Biochemist: A tryptophan sits in a loop of this site, in the company of two more on strands. The target is a CULT domain-containing protein from Thermodesulfobacteriota, and the starting design is a helical minibinder of 75 residues.

Target: MYAFRNGGRQGDETTPSVRQKIEKKAGEDEALFCKSCSNRITHRDQTISVSGSHTHTFFNPDGIVFELGCFRNAPGCLPAGEVTSEFTWFSGHVWCFALCRVCGVHLGWHYEMGESVFLGLILARLRE

Starting binder: NREERRRIRDEIVEEVQEKESDPKEIERLAMELVREAAIKKAKEKGLSEEEEEKYANAFFQQILLEVLFLLLFKQ

Predicted structure:
């Protein structure tokens, strides 16, 4: 018996959820990939809410909107740079950059507050 | 505005390269210089106090990323 992302405990993925998740099961395990190089970054089952929401909207200095999704883990990312509290978007958290482990493109930020850790990833830079 | 941000970034890269060669010190100095530029640039925009902080944050994160790519991450 094996089923970690579907809730059921079967490997299959030929279960009843196959039909309802055809689009979601394109990658079988609902992985999310670096849009630039297709490196596997994280998985939908790593989705978490931070400060009451999974998604958070921020602007760059040109006023262009981008949206972060919060994930508990993202093994395809590499933390980069020194950890700092300067200008953090998530109060109480220190951060560093999170890059794609394979191609080095900037995918988001690694955040820490005490033992709490998460990644805020730029959703437009991921693909299914 | 893109040209001005690029000029600021390049000036910071040049100053850091002149003053430091150790990766840890490169990051420290880069953060210091980018912080100063972000605060200065945000004040020049004439925004409300809340919007000034948001602008400085966005400027800091974007420019620091670019500076560190040129000095450390993409070398």
């Amino acid at each position: 018996m094996y089923a970690f992302r579907n809730g059921g405990r079967q490997g299959d993925e030929t279960t009843p959820s196959v039909r309802q998740k055809i689009e979601k099961k394109a990658g079988e395990d609902e992985a999310l990939f670096c849009k630039s190089c297709s490196n596997r970054i994280t998985h939908r089952d790593q989705t978490i809410s931070v400060s009451g929401s999974h998604t958070h909207t921020f602007f760059n200095p040109d006023g262009i909107v981008f949206e972060l999704g919060c994930f508990r883990n993202a093994p395809g990312c590499l933390p980069a740079g020194e950890v700092t509290s300067e200008f953090t978007w998530f109060s109480g958290h220190v951060w560093c950059f999170a890059l794609c482990r394979v191609c080095g493109v900037h995918l988001g930020w690694h955040y820490e507050m005490g033992e709490s850790v998460f990644l805020g990833l730029i959703l437009a830079r991921l693909r299914e | 505005n893109r040209e001005e941000r690029r000029r600021i970034r390049d000036e910071i890269v040049e100053e850091v390269q002149e003053k430091e060669s150790d990766p840890k010190e490169i990051e420290r100095l880069a953060m210091e210089l980018v912080r100063e530029a972000a605060i200065k640039k945000a004040k020049e925009k004439g925004l409300s106090e809340e919007e000034e902080e948001k602008y400085a944050n966005a400027f800091f994160q974007q420019i620091l990323l670019e500076v560190l790519f040129l000095l450390l991450f993409k070398q």

Structural biologist: Every structure and binding change we discuss is computed, and none is measured. Each candidate makes replacements in the baseline, the best binder so far, and is compared with it.

Biochemist: Binder Gln61, in helix 3, touches target Trp89 and Trp95 and hydrogen-bonds to Trp109 and the Phe87 backbone. Would Gln61Ile make the complex more or less stable?

Structural biologist: Far less stable, as predicted, with no reliable placement of the binder. A branched, nonpolar side chain probably suits this partly polar pocket poorly.

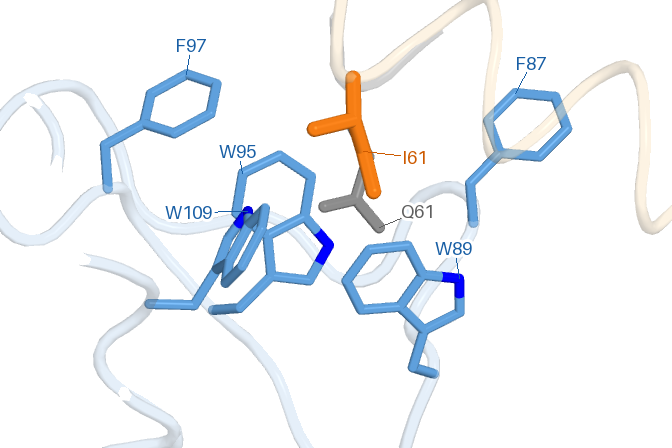
Gln61Ile laid onto the earlier pose, with the old side chain gray, the new one orange, and target residues including Trp89, Trp95 and Trp109 blue. In every panel, a dashed line is a polar contact in that particular model; only those that persist from model to model count as bonds in the text.

Biochemist: Binder Ala58 meets target Asn60 and Pro61, while binder Leu65 meets target Phe97 and His106. Do Ala58Ser and Leu65Ile strengthen the hold?

Structural biologist: No, predicted binding gets much weaker, and the pose is uncertain. Either the added hydroxyl or isoleucine's branching near the helix backbone could be responsible.

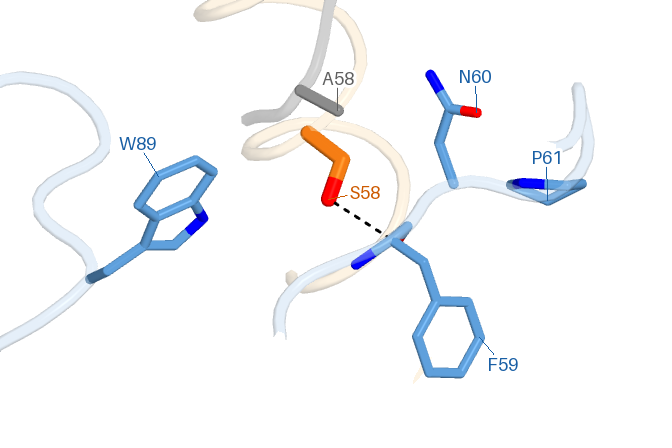
Ala58Ser beside target Phe59, Asn60, Pro61 and Trp89.

Biochemist: Should I expect Ala58Gly with Phe60Tyr to leave binding intact? Binder Phe60 lies against target Glu86, Phe87 and Trp95.

Structural biologist: Expect a change for the better, so both enter the baseline. Binder Gly58 only grazes target Phe59, Asn60 and Pro61, while binder Tyr60 keeps target Phe87 and Trp95. Less bulk at 58 may ease the fit, but neither replacement can take sole credit.

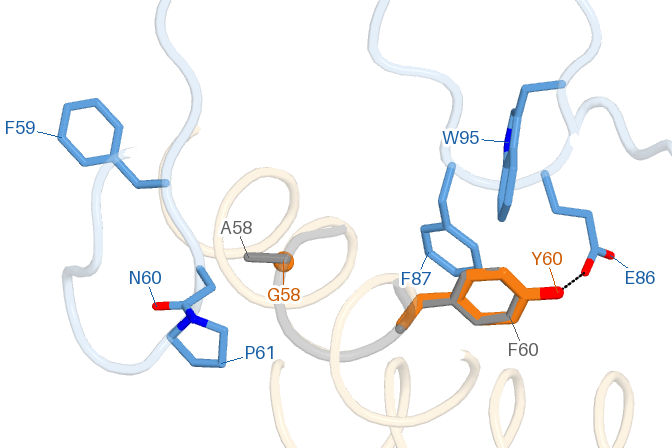
Phe60Tyr and Ala58Gly near target Asn60, Pro61, Phe87 and Trp95.

Biochemist: Binder Glu27 touches target Gly81 and Glu82, hydrogen-bonding to the latter's backbone despite their like charges. Binder Phe69 touches target Leu99. Is the complex more or less stable with Glu27Pro and Phe69Trp?

Structural biologist: Much less stable in the prediction, which finds no dependable pose. Proline may disturb helix 2, or tryptophan may be too large.

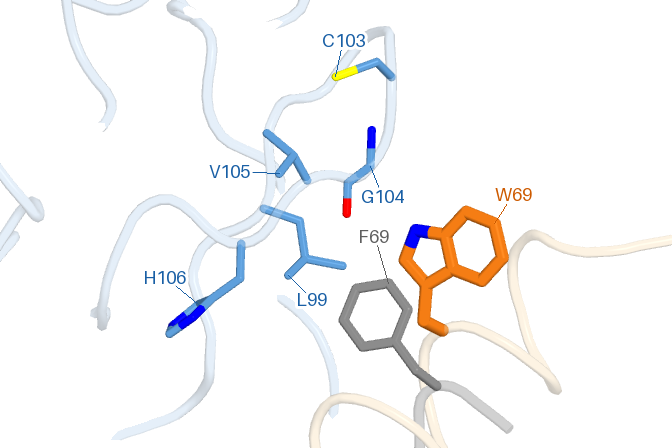
Phe69Trp near target Leu99, Cys103 and His106.

Biochemist: Binder Glu25, in helix 2, has no consistent target contact. Does Glu25Ala strengthen binding?

Structural biologist: Yes, predicted binding improves, and the replacement joins the baseline. Alanine has no consistent contact either, so the interface doesn't explain the gain.

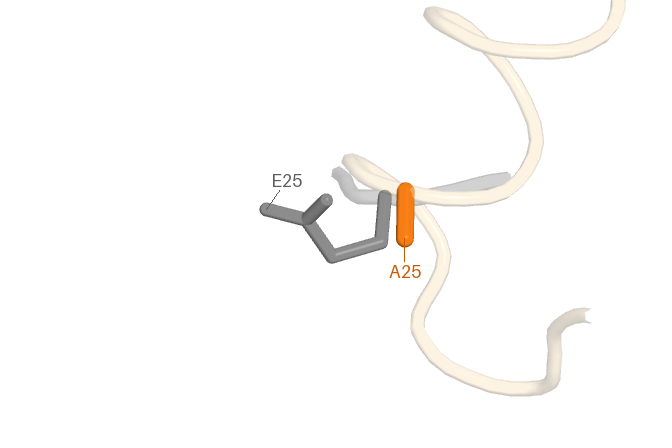
Glu25Ala, with no target residue close enough to draw.

Biochemist: Binder Gln61 now rests against target Trp89, Trp95 and Trp109, with its hydrogen bonds in place. Should Gln61His change binding?

Structural biologist: The predicted change is for the better, and the baseline takes it. Histidine gives up those bonds but nestles against the same tryptophans and target Phe87. Binder Asn57 gains hydrogen bonds to target Trp89 and the Phe87 backbone, while binder Arg35 leaves that phenylalanine. A flat, polar ring plausibly suits this aromatic pocket.

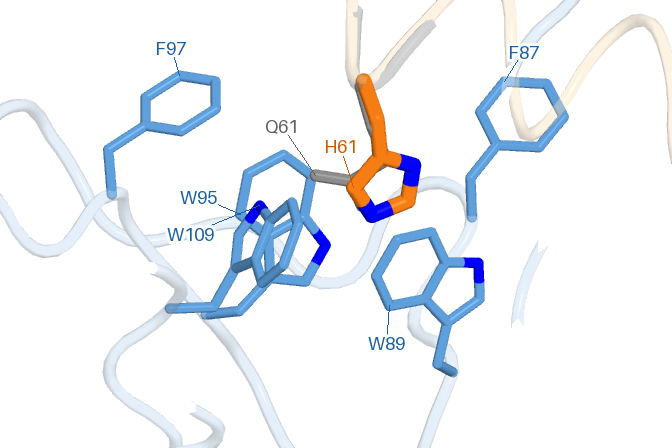
Gln61His among target Phe87, Trp89, Trp95 and Trp109.

Biochemist: Binder Tyr55 leans on target Pro61. Would Tyr55Asn raise or lower stability?

Structural biologist: Predicted stability falls sharply. Asparagine makes no lasting contact, although binder Phe59 now meets that proline. The likely loss is an aromatic face against the proline ring.

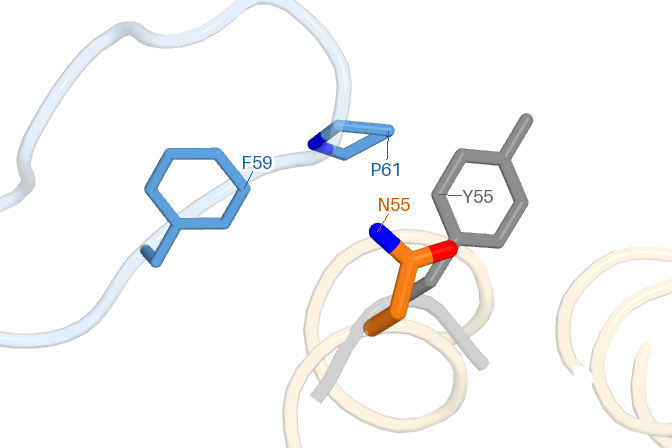
Tyr55Asn near target Phe59 and Pro61.

Biochemist: In the baseline, binder Phe59 only brushes target Pro61. Does Phe59Met tighten the hold?

Structural biologist: No, modelled binding stays roughly where it is, so the baseline stands. Methionine reaches the proline as binder Arg5 loses it, and binder Met31 gains target Glu82. These shifts may cancel out.

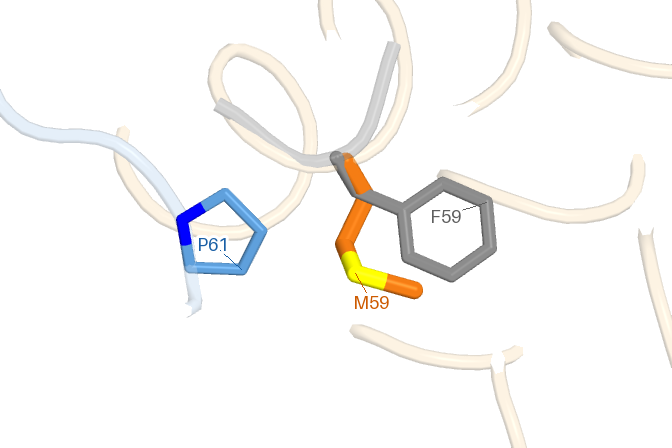
Phe59Met beside target Pro61.

Biochemist: Binder Gly58 skims the target around Asn60, and binder His61 occupies the tryptophan pocket. Do Gly58Ser and His61Gln leave binding intact?

Structural biologist: They are predicted to make it far worse. Serine contacts target Asn60, and glutamine recovers its hydrogen bonds, but binder Asn57 loses its own. Undoing the histidine probably contributes, and serine's share is unresolved.

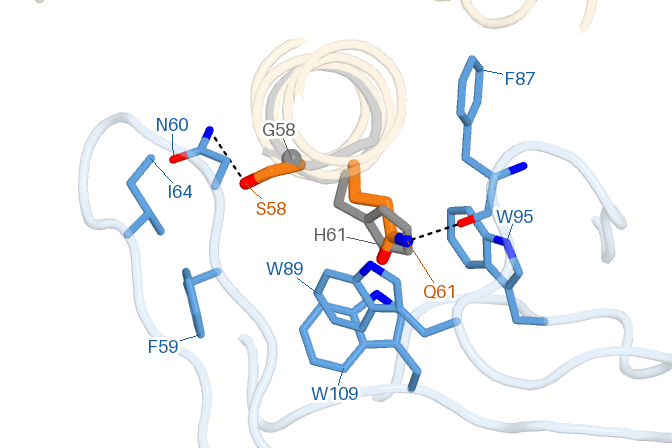
His61Gln and Gly58Ser near target Asn60, Phe87, Trp89 and Trp109.

Biochemist: Binder Val34, in helix 2, has no regular partner on the target. Is the complex more or less stable with Val34Thr?

Structural biologist: About equally stable, as computed, and valine stays. Threonine is similar in size and also lacks a partner, which may be why.

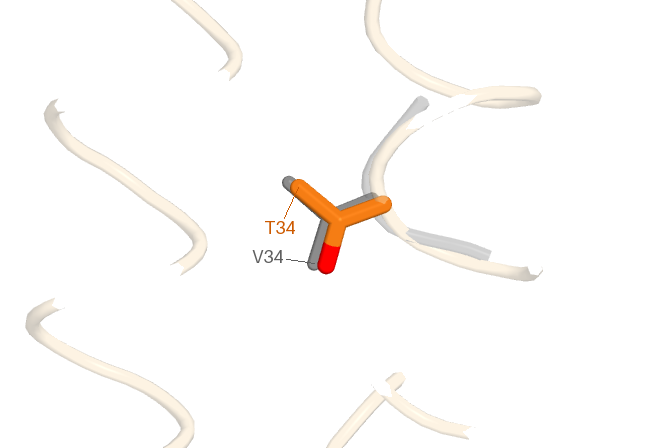
Val34Thr, with no target residue within drawing range.

Biochemist: Binder Leu64, in helix 3, sits on target Phe97. Does Leu64Phe strengthen binding?

Structural biologist: No, predicted binding weakens greatly. The ring touches target Trp95 as well as Phe97, but binder Arg5 and Gln62 lose target Pro61, with Gln62 hydrogen-bonding to target Asn60 instead. The extra bulk may shift the helix.

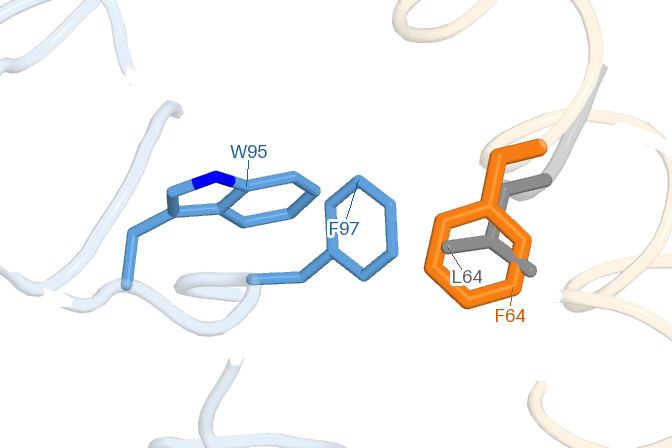
Leu64Phe against target Trp95 and Phe97.

Biochemist: Binder Phe73, near the end of helix 3, covers target Ala80, Gly81 and Leu99. Should I expect Phe73Leu to change binding?

Structural biologist: Expect a change for the worse. Leucine keeps no firm contact, though binder Met31 picks up target Glu82. The smaller side chain probably lacks the ring's reach.

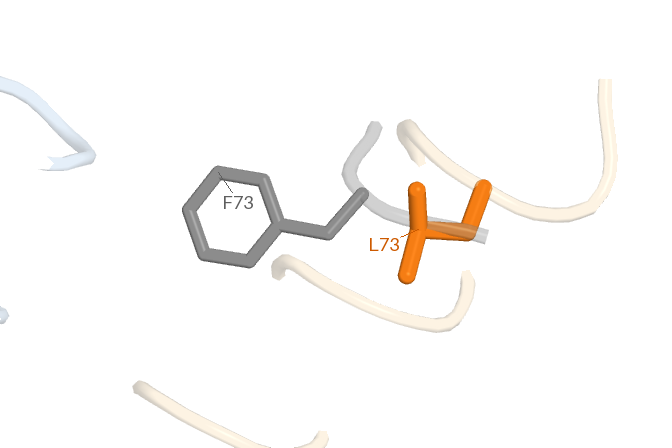
Phe73Leu, with the old binder laid onto the new pose and no target residue near enough to draw.

Biochemist: If Leu64Glu replaces the leucine on target Phe97, is the complex more or less stable?

Structural biologist: Far less stable, by the prediction, with no trustworthy pose. Burying a charge against an aromatic surface is probably costly.

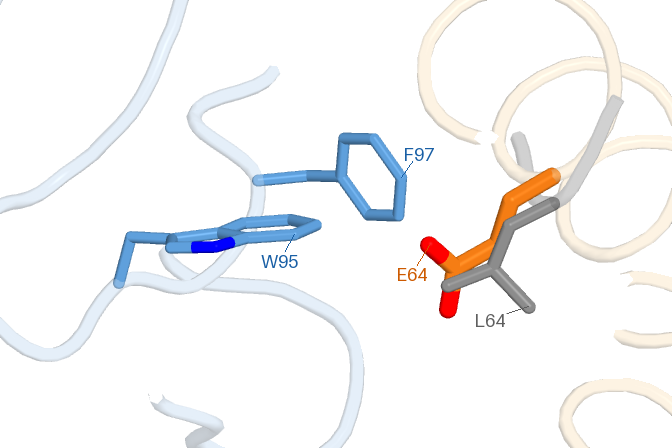
Leu64Glu near target Trp95 and Phe97.

Biochemist: Does Phe73Gln, replacing the ring over target Ala80, Gly81 and Leu99, improve the hold?

Structural biologist: No, computed binding gets weaker. Glutamine fails to settle on the patch, and binder Glu27 slips off target Gly81. As with leucine, the missing broad ring seems to matter.

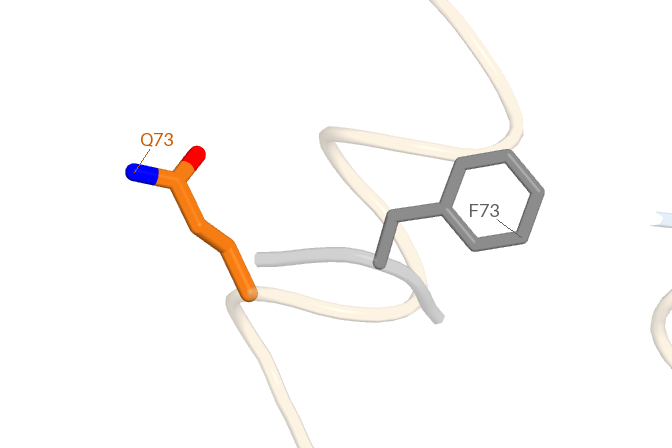
Phe73Gln, with the old binder overlaid on the new pose and no target residue close enough to show.

Biochemist: Would Tyr55Arg, replacing the ring that rests on target Pro61, leave binding intact?

Structural biologist: It changes predicted binding for the worse. Arginine just brushes the proline, and binder Arg5 loses that contact. A long arginine chain may substitute for tyrosine better than asparagine does.

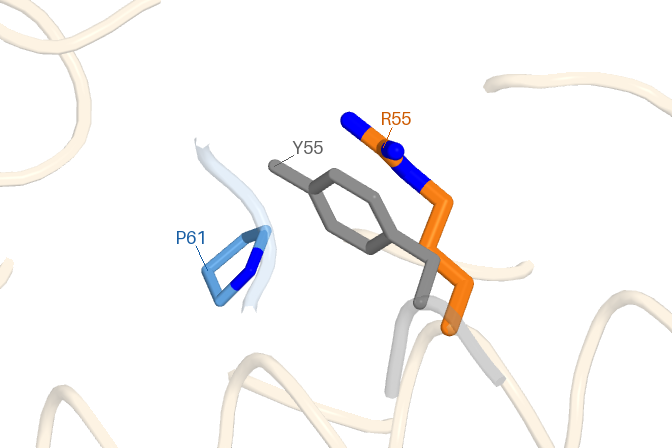
Tyr55Arg beside target Pro61.

Biochemist: The baseline still has binder Leu64 against target Phe97. Does Leu64Ala strengthen the hold?

Structural biologist: No, predicted binding gets far weaker, and the binder's placement becomes uncertain. Alanine is probably too short to fill the space. Taken with phenylalanine and glutamate, this suggests the position needs both leucine's size and its nonpolar character.

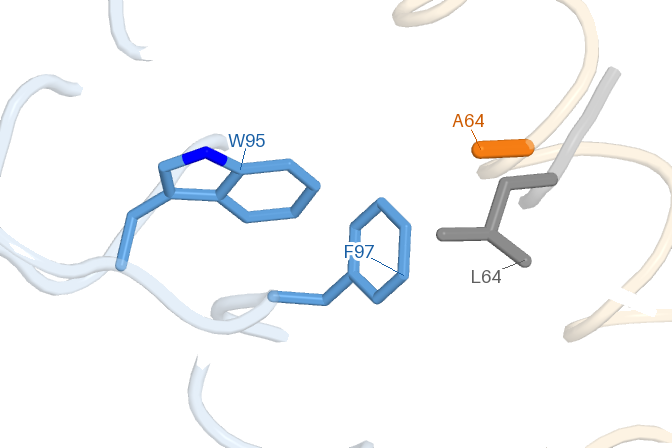
Leu64Ala near target Trp95 and Phe97.

Biochemist: Binder Asn57 touches and hydrogen-bonds to target Phe87 and Trp89, beside binder His61 in the pocket. What do Asn57Pro and His61Gln do to stability?

Structural biologist: The modelled complex is much less stable. Proline retains only a contact with target Phe87, while glutamine meets the tryptophans and bonds to target Trp109. Proline cannot donate hydrogen bonds and may bend helix 3, probably compounding the loss of histidine.

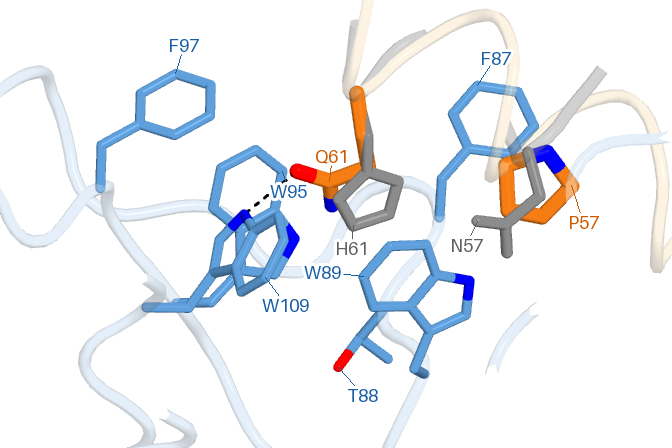
His61Gln and Asn57Pro near target Phe87, Trp89, Trp95 and Trp109.

Biochemist: Binder Tyr60 now lies against target Glu86, Phe87 and Trp95, and binder His61 against target Phe87 and the three tryptophans. Should I expect Tyr60Phe with His61Gln to leave binding intact, or change it?

Structural biologist: Expect a change for the worse, so the baseline stands. Phenylalanine keeps tyrosine's partners, glutamine hydrogen-bonds to target Trp109 and the Phe87 backbone, and binder Arg35 returns to target Phe87. Losing histidine's ring may be enough to explain the drop, which leaves the value of tyrosine's hydroxyl open.

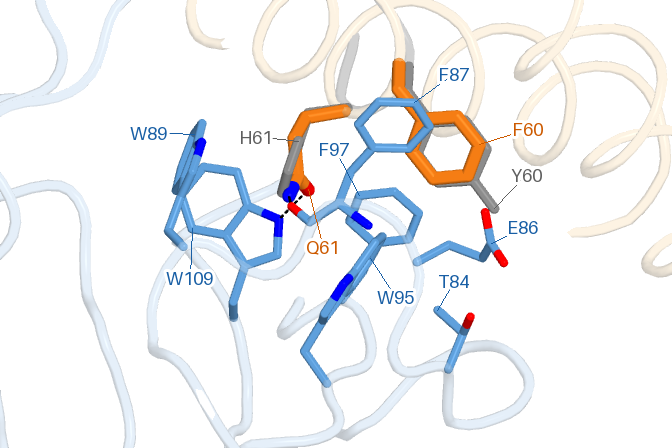
His61Gln and Tyr60Phe near target Glu86, Phe87, Trp89, Trp95 and Trp109.

Biochemist: Which binder comes out best overall?

Structural biologist: The one carrying Glu25Ala, Ala58Gly, Phe60Tyr and Gln61His. It is predicted to bind far better than the starting design, and its interface is modelled with confidence.

Final binder: NREERRRIRDEIVEEVQEKESDPKAIERLAMELVREAAIKKAKEKGLSEEEEEKYANGFYHQILLEVLFLLLFKQ

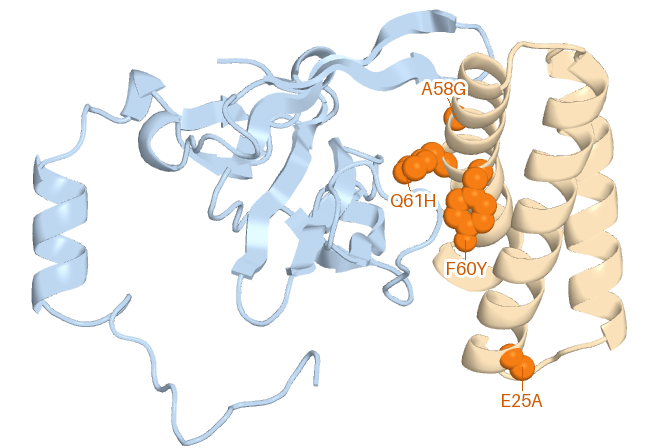
The whole final complex, with the target pale blue, the binder pale orange, and the side chains that differ from the start as orange spheres.

Biochemist: What does this target want from a binder?

Structural biologist: The predictions favor a helix laid along its aromatic surface. At the centre, binder position 61 does best with histidine's flat, polar ring among target Phe87, Trp89, Trp95 and Trp109, beside a hydrogen-bonding Asn57 and an aromatic residue at 60 on the binder. They also favor a medium-sized nonpolar leucine at 64 on target Phe97, tyrosine at 55 on target Pro61, and phenylalanine at 73 over target Ala80, Gly81 and Leu99. Binder Gly58 and Tyr60 are supported only as a pair, and the contacts leave the benefit of binder Ala25 unexplained.

The predictions argue against isoleucine at binder position 61, against shrinking, enlarging or charging the side chain at 64, and against giving up the rings at 55 and 73. Serine at 58 and prolines within the helices also deserve caution, though they appear only alongside other replacements.